Exploring an antibody interface with a single-stranded DNA-binding protein

Target, single-stranded DNA-binding protein: MKITITSQHVNEKHWEKQGRSGIIRTQEASAETPKFRQTVRLDLGKEPPYENGVYEYNLEDNVAVNRYGDFELPRKPTLVRVDKPAQGVQQPPKAA

Starting antibody Fv: VH: QVQLVQSGAEVKKPGSSVKVSCKASGYSFTEYNIHWVRQAPGQGLEWIGWINPFFDDFEYNEKFKGKATITADESTNTAYMELSSLRSEDTAVYYCARDSLLYAFAYWGQGTLVTVSS VL: DIQMTQSPSTLSASVGDRVTITCRSSQSYTYSNGYVVIEWYQQKPGKAPKLLIYKVSNLASGVPARFSGSGSGTEFTLTISSLQPDDFATYYCFQDYDKVYTFGQGTKVEVK

Modelled complex:
Amino acid sequence: MKITITSQHVNEKHWEKQGRSGIIRTQEASAETPKFRQTVRLDLGKEPPYENGVYEYNLEDNVAVNRYGDFELPRKPTLVRVDKPAQGVQQPPKAA
Amino acid sequence: QVQLVQSGAEVKKPGSSVKVSCKASGYSFTEYNIHWVRQAPGQGLEWIGWINPFFDDFEYNEKFKGKATITADESTNTAYMELSSLRSEDTAVYYCARDSLLYAFAYWGQGTLVTVSS
Amino acid sequence: DIQMTQSPSTLSASVGDRVTITCRSSQSYTYSNGYVVIEWYQQKPGKAPKLLIYKVSNLASGVPARFSGSGSGTEFTLTISSLQPDDFATYYCFQDYDKVYTFGQGTKVEVK
């Protein structure tokens, strides 16, 4: 499955549970197979957003069978970058 | 090789608090949940709760809600459990453990003895 | 409310003996695909528990073949076919019942 990332924007959603609070951080991407093309949200946890570029999501690298016998995909996907010109700059990217 | 190294033994007075640390190494800290399990002297094992260090998701055994607070620091690969309002019945060995997709408690720390006495 | 009850609580045995420990769950849980989440842990004095068996009967990595698990419904067993000196320890059964985590009270295997 092809994942295309074109924005560094991080969506933030506040949560509150049992006297503690935090922020869910997501990044939009386009997911494409021969059968569909749709916007997906990548859950970033505490990490910075993925660099813009094209990534491969390999189902067999991500799918597992949990101890209940359900197929399960991890909330943090394993993505492999597959394009050369990731940043469009000559040096490693820096936050602006 | 996966390692979970816990902070040393603690002696505390009733009404105080304690914070036990669990430093993880040998794996990607954010990929797995950290659980806490207690064992009172001469007693069995009791699950306290878990945290996911990447998402800061957590759950507690109902018995320990309000007693235990589980946190994680991704920058130091360390999980913490804080016990508040300590009482003598909180005397126990406290373990951290890492799960996997297949197992609830795949790897264990060495344990931390917390003794609560006057 | 799920209870896990082990028998016996203490077992005296000699090296070479066949040891069987039984764990009874107050409620059975079998997922639609046939999976039952029962695990067995070994604990030696002053040491953390160690996983032996998962999903009733599967050996965890590095666990000697003399250990085996079996059972169905509400009754599960851990068997040591020929007890070794390293096997004198306390053993716990464990159930993950839809995120309700329960240990048995433990079985201490002692030298006779």

The site spans strand residues Trp15, Lys17, Arg20 and Asp43, the neighbouring 44–46 loop, and the strands and loops from Ala64 to Lys76. Binder residues carry H: (heavy chain) or L: (light chain), and unprefixed residues are the target's. Numbering is sequential along each chain. Every structure and binding effect here is computed, not measured. The starting design, which has no reliable pose, is the first running best.

Step 1. Q: H:Glu31, in CDR-H1, has no dependable contacts to inspect. Is H:E31Q predicted to make this a weaker binder? A: Yes, weaker. The pose stays uncertain, so contacts cannot explain why removing the charge hurts.

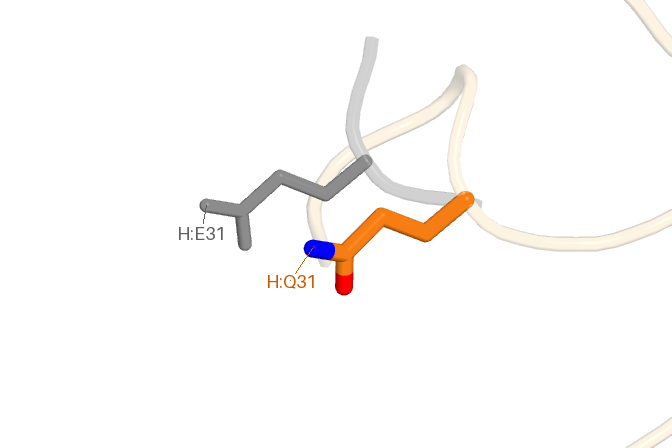
H:E31Q, with no target residue near enough to draw; close-ups show old side chains in gray, new ones in orange and target residues in blue. The close-ups each come from a single predicted structure, whose polar contacts are dashed; the discussion ignores those that don't recur across predictions.

Step 2. Q: H:Leu102 in CDR-H3 and L:Tyr31 in CDR-L1 also lack known partners. Does H:L102N + L:Y31D damage binding? A: It does; predicted binding suffers. Two hydrophobic side chains become small and polar, but with no settled pose, neither can be singled out.

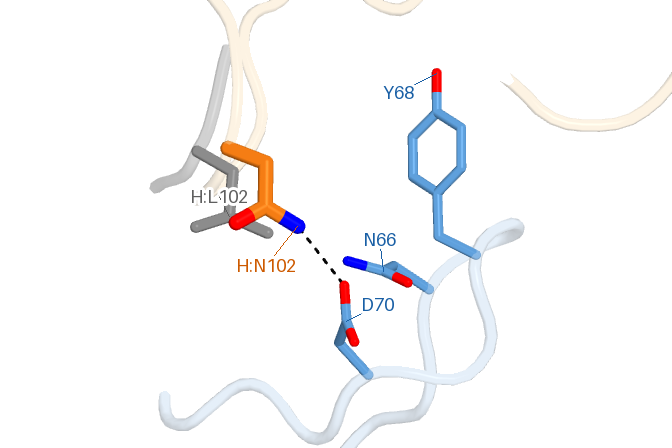
H:L102N near Asn66, Tyr68 and Asp70, with the old binder overlaid on the new pose.

Step 3. Q: L:Tyr31 still has no defined contacts. Is the L:Y31R variant worse at binding than the running best? A: No, it is predicted to be better, and becomes the running best. A credible pose appears, in which L:Arg31 rests against Tyr68, hydrogen-bonds to its backbone and forms a salt bridge with Asp70. A long, positive side chain probably suits this aromatic and acidic patch.

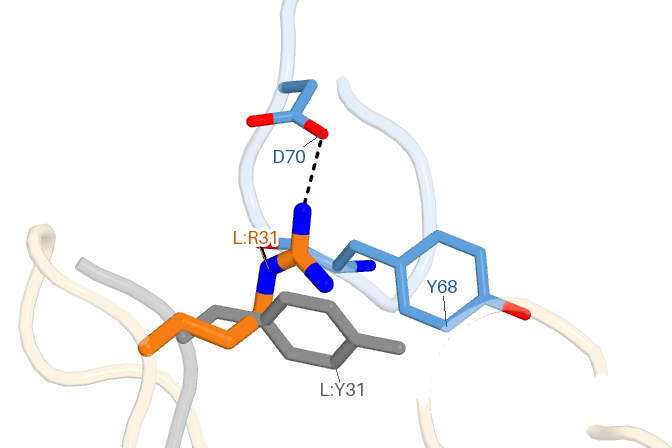
L:Y31R with Tyr68 and Asp70.

Step 4. Q: H:Asp56, in CDR-H2, forms a salt bridge with Lys46. Would H:D56L weaken the binder? A: Yes, the prediction is weaker, and the pose becomes unreliable. Leucine is similar in size but cannot pair with lysine, so the charge likely matters.

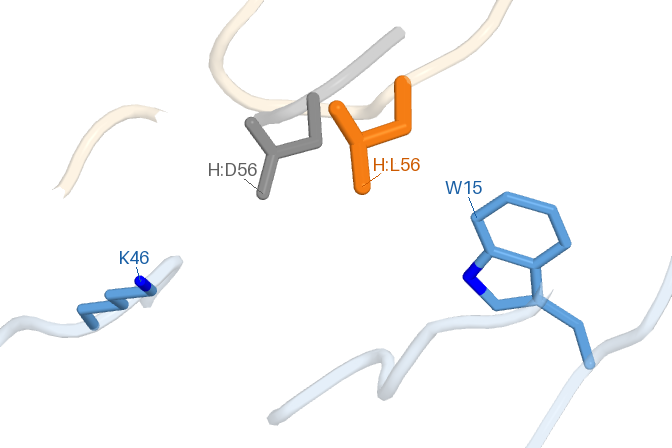
H:D56L with Trp15 and Lys46.

Step 5. Q: H:Phe58, in CDR-H2, lies against Trp15, Lys17 and Arg20, and its backbone hydrogen-bonds to Lys17. H:Ala104, in CDR-H3, grazes Arg67. Does H:F58D + H:A104Q harm binding? A: It does; modelled binding suffers and no clear pose remains. Aspartate probably cannot replace a ring covering tryptophan and two long basic side chains, though the bulkier glutamine may also contribute.

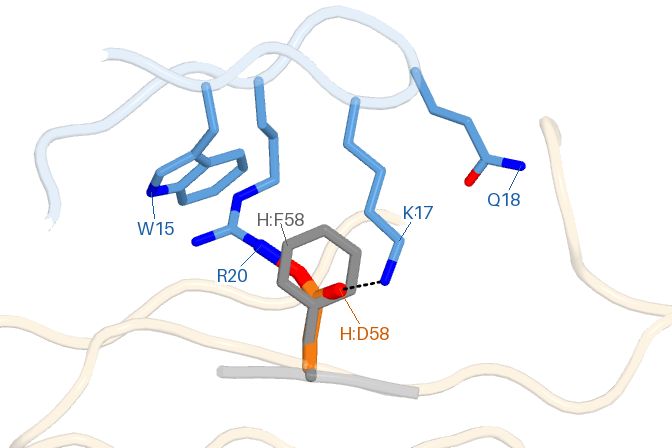
H:F58D with Trp15, Lys17, Gln18 and Arg20.

Step 6. Q: L:Arg31 engages Tyr68 and Asp70, while L:Asp98, in CDR-L3, only brushes Tyr68. Is L:R31Y + L:D98N worse than the running best? A: Yes, predicted binding is worse, and the pose is uncertain again. Undoing step 3 is the likely cause, although L:D98N is not tested alone.

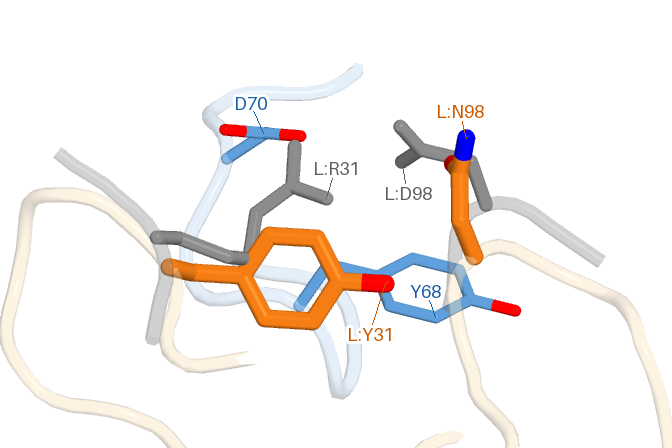
L:R31Y + L:D98N with Tyr68 and Asp70.

Step 7. Q: L:Asp96, in CDR-L3, forms a salt bridge with Arg67 and both hydrogen-bonds to and presses against Tyr68. Does L:D96E make a weaker binder? A: Not weaker, just about equivalent in the prediction, so the running best stands. Glutamate keeps all these contacts, suggesting that either acid fits. Nearby, hydrogen bonds from the L:Lys99 backbone to Tyr68 and from L:Tyr101 to Arg67 disappear.

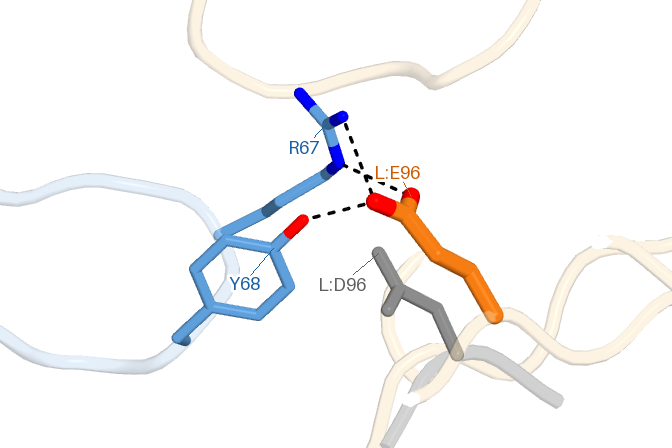
L:D96E with Arg67 and Tyr68.

Step 8. Q: H:Ser28 in CDR-H1 and H:Asn52 in CDR-H2 make no lasting target contact. Does H:S28D + H:N52D damage binding? A: It doesn't; predicted binding improves greatly, and both are carried forward. H:Asp28 forms a salt bridge with Lys76, and H:Asp52 one with Arg75. H:Thr30 and H:Glu31 gain hydrogen bonds to that loop, while H:Pro53, H:Phe54 and H:Phe55 give up contacts along residues 45–47. Matching two positive charges plausibly explains the gain, but the credit cannot be divided.

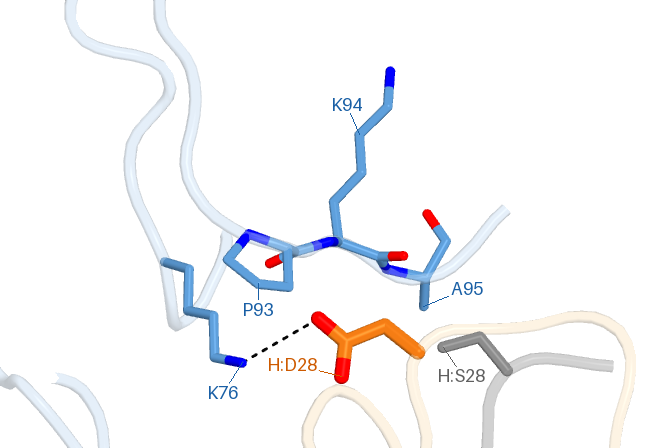
H:S28D with Lys76, Pro93, Lys94 and Ala95.

Step 9. Q: H:Glu31 now leans on Arg75, hydrogen-bonding to it through its own backbone and also to the backbones of Arg75 and Lys76. H:Phe55, in CDR-H2, sits against Ile24 and Asp43. Is H:E31Q + H:F55S worse than the running best? A: No, they are predicted to be comparable, and the pair is not kept. Glutamine retains only a hydrogen bond to the Arg75 backbone, and serine just skims Trp15. H:Thr30 gains packing with Lys76, while H:Leu101 leaves Val65. The lost contacts may matter little, or the substitutions may offset each other.

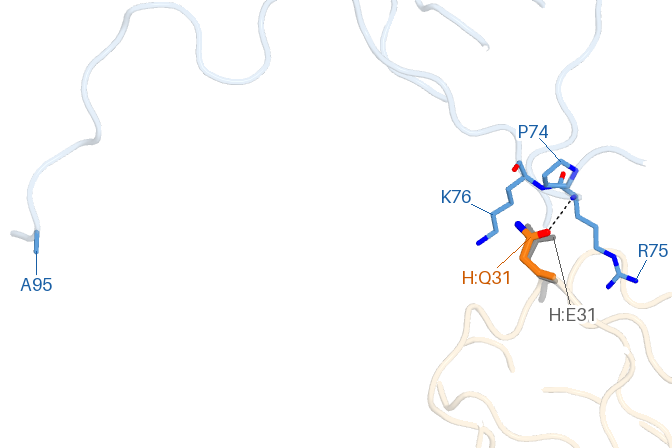
H:E31Q with Pro74, Arg75, Lys76 and Ala95.

Step 10. Q: H:Phe55 still touches Ile24 and Asp43, and L:Asp96 holds Arg67 and Tyr68. Would H:F55S + L:D96E weaken the binder? A: Not weaker; stronger, in fact, by prediction, giving a new running best. Serine hardly reaches Trp15, glutamate preserves the aspartate's contacts, and the same two hydrogen bonds vanish as in step 7. The contacts do not explain the gain, and neither substitution is tested alone in this background.

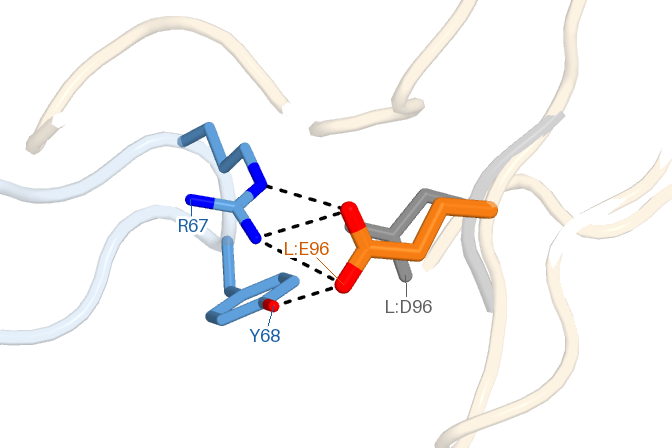
L:D96E with Arg67 and Tyr68.

Step 11. Q: H:Asp28 pairs with Lys76, and H:Glu31 grips Arg75 and the loop's backbone. Does H:D28E + H:E31W impair binding? A: It does; computed binding suffers. Glutamate at H:28 finds no steady partner, tryptophan only grazes Arg75, and H:Thr30 loses its hydrogen bond to Lys76. This polar network seems sensitive to reach or bulk, though either substitution could be responsible.

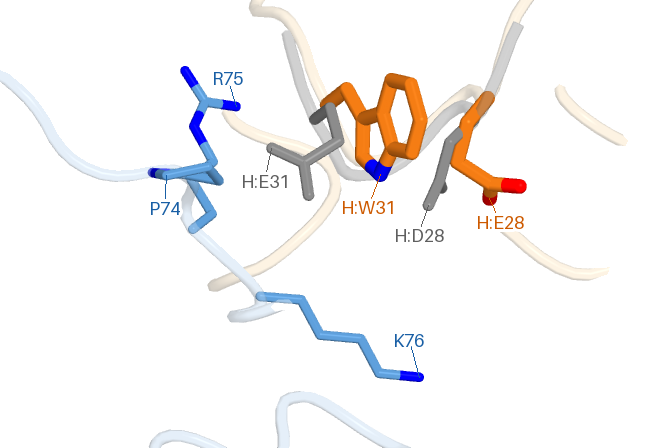
H:D28E + H:E31W with Pro74, Arg75 and Lys76.

Step 12. Q: H:Ser55 lightly touches Trp15, and L:Arg31 now only rests on Tyr68. Is H:S55Y + L:R31Y worse than the running best? A: Yes, far worse in the prediction. H:Tyr55 hydrogen-bonds to Asp43 and lies against Arg75, and L:Tyr31 keeps the Tyr68 contact. However, the H:Asn33 hydrogen bond to Arg75, H:Leu101 packing with Glu72 and the L:Glu96 salt bridge to Arg67 all go. The rings may shift the binder, gaining local contacts at the expense of more useful ones.

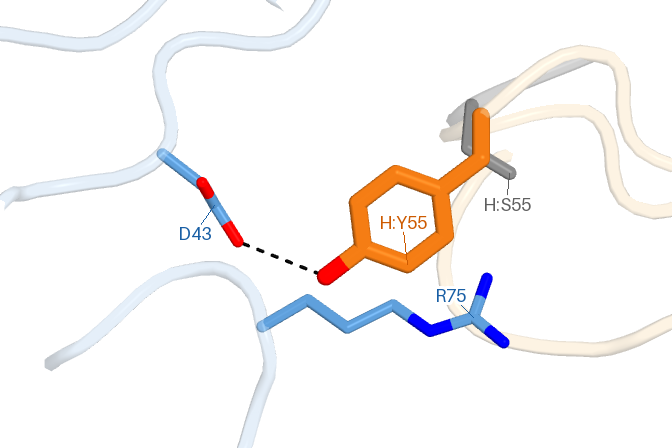
H:S55Y with Asp43 and Arg75.

Step 13. Q: L:Glu96 has its salt bridge to Arg67, plus a hydrogen bond and packing with Tyr68. Does L:E96V make a weaker binder? A: Yes, a much weaker one is predicted. Valine scarcely meets either residue and H:Leu101 loses Glu72, despite a new backbone hydrogen bond from H:Tyr103 to Arg67. Since aspartate and glutamate both serve here, the carboxylate is probably what counts.

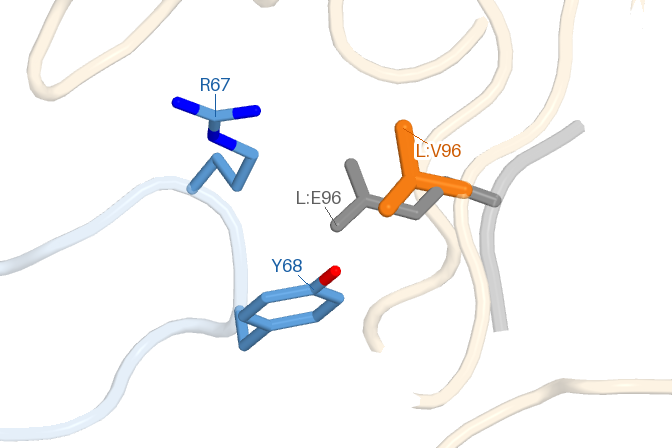
L:E96V with Arg67 and Tyr68.

Step 14. Q: L:Arg31 lies on Tyr68, and L:Glu96 engages Arg67 and Tyr68. Does L:R31Y + L:E96D damage binding? A: It does; predicted binding suffers. Both replacements keep the same contacts, leaving no visible cause. The two acids were comparable in step 7, which hints at the lost arginine, but that was a different background.

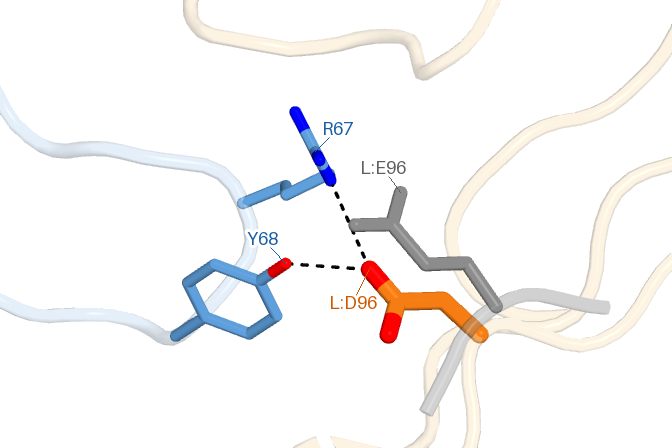
L:E96D with Arg67 and Tyr68.

Step 15. Q: H:Leu101, in CDR-H3, nestles against Asn66 and Glu72 and shares a backbone-to-backbone hydrogen bond with Arg67. L:Tyr35, in CDR-L1, covers Val65, Arg67, Tyr68 and Gly69. Is H:L101A + L:Y35P worse than the running best? A: Yes, it is predicted to be far worse. Alanine only brushes Asn66 and Arg67, and proline covers just Tyr68 and Gly69. The backbones of L:Asp98 and L:Lys99 gain hydrogen bonds to Tyr68, but L:Asn33 and H:Thr30 lose theirs to the Tyr68 backbone and Lys76, respectively. Shrinking two side chains around one loop likely removes too much packing, though their shares are unknown.

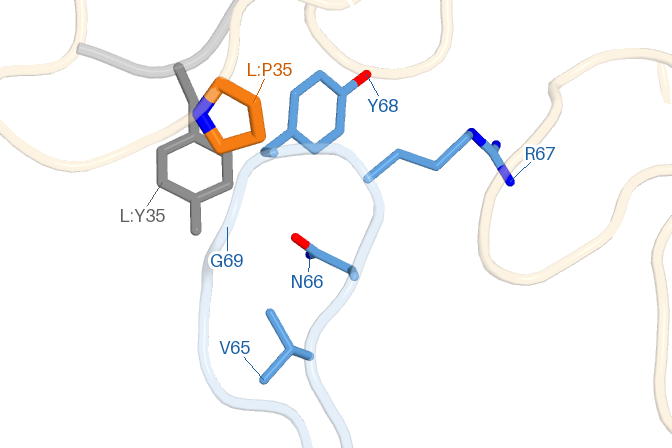
L:Y35P with Val65, Asn66, Arg67, Tyr68 and Gly69.

The overall best is the step 10 design, carrying H:S28D + H:N52D + H:F55S + L:Y31R + L:D96E. It has a confidently modelled interface and is predicted to bind far better than the start.

Its sequence: VH: QVQLVQSGAEVKKPGSSVKVSCKASGYDFTEYNIHWVRQAPGQGLEWIGWIDPFSDDFEYNEKFKGKATITADESTNTAYMELSSLRSEDTAVYYCARDSLLYAFAYWGQGTLVTVSS VL: DIQMTQSPSTLSASVGDRVTITCRSSQSYTRSNGYVVIEWYQQKPGKAPKLLIYKVSNLASGVPARFSGSGSGTEFTLTISSLQPDDFATYYCFQEYDKVYTFGQGTKVEVK

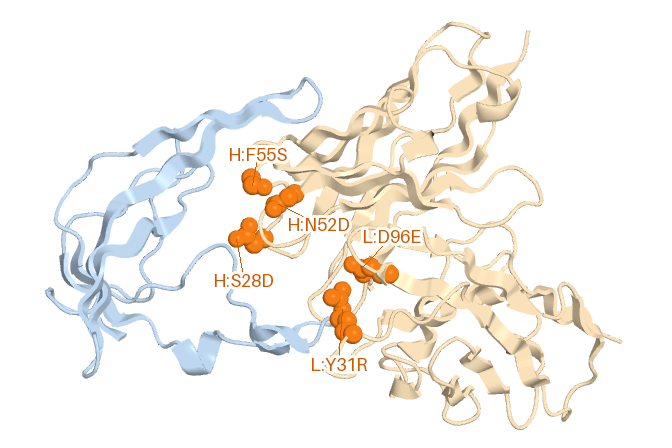
The whole final complex, with the target pale blue, the binder pale orange and side chains that differ from the start as orange spheres.

For this target, the predictions favor acids facing its basic residues: aspartates at H:28 for Lys76, H:52 for Arg75 and H:56 for Lys46, and a carboxylate at L:96 for Arg67. H:Glu31 supports the Arg75 loop, while H:Asp57 and H:Glu59, both untested, pair with Lys17. Around Tyr68, the predictions favor arginine at L:31 and substantial packing from H:Leu101 and L:Tyr35. They also favor keeping H:Phe58 over Trp15, Lys17 and Arg20, and a small serine at H:55 alongside L:Glu96.

They argue against hydrophobic replacements for the acids at H:56 and L:96. On evidence mostly from paired substitutions, they also discourage tyrosine or aspartate at L:31, enlarging H:Asp28, H:Glu31 or H:Ser55, and shrinking H:Phe58, H:Leu101 or L:Tyr35.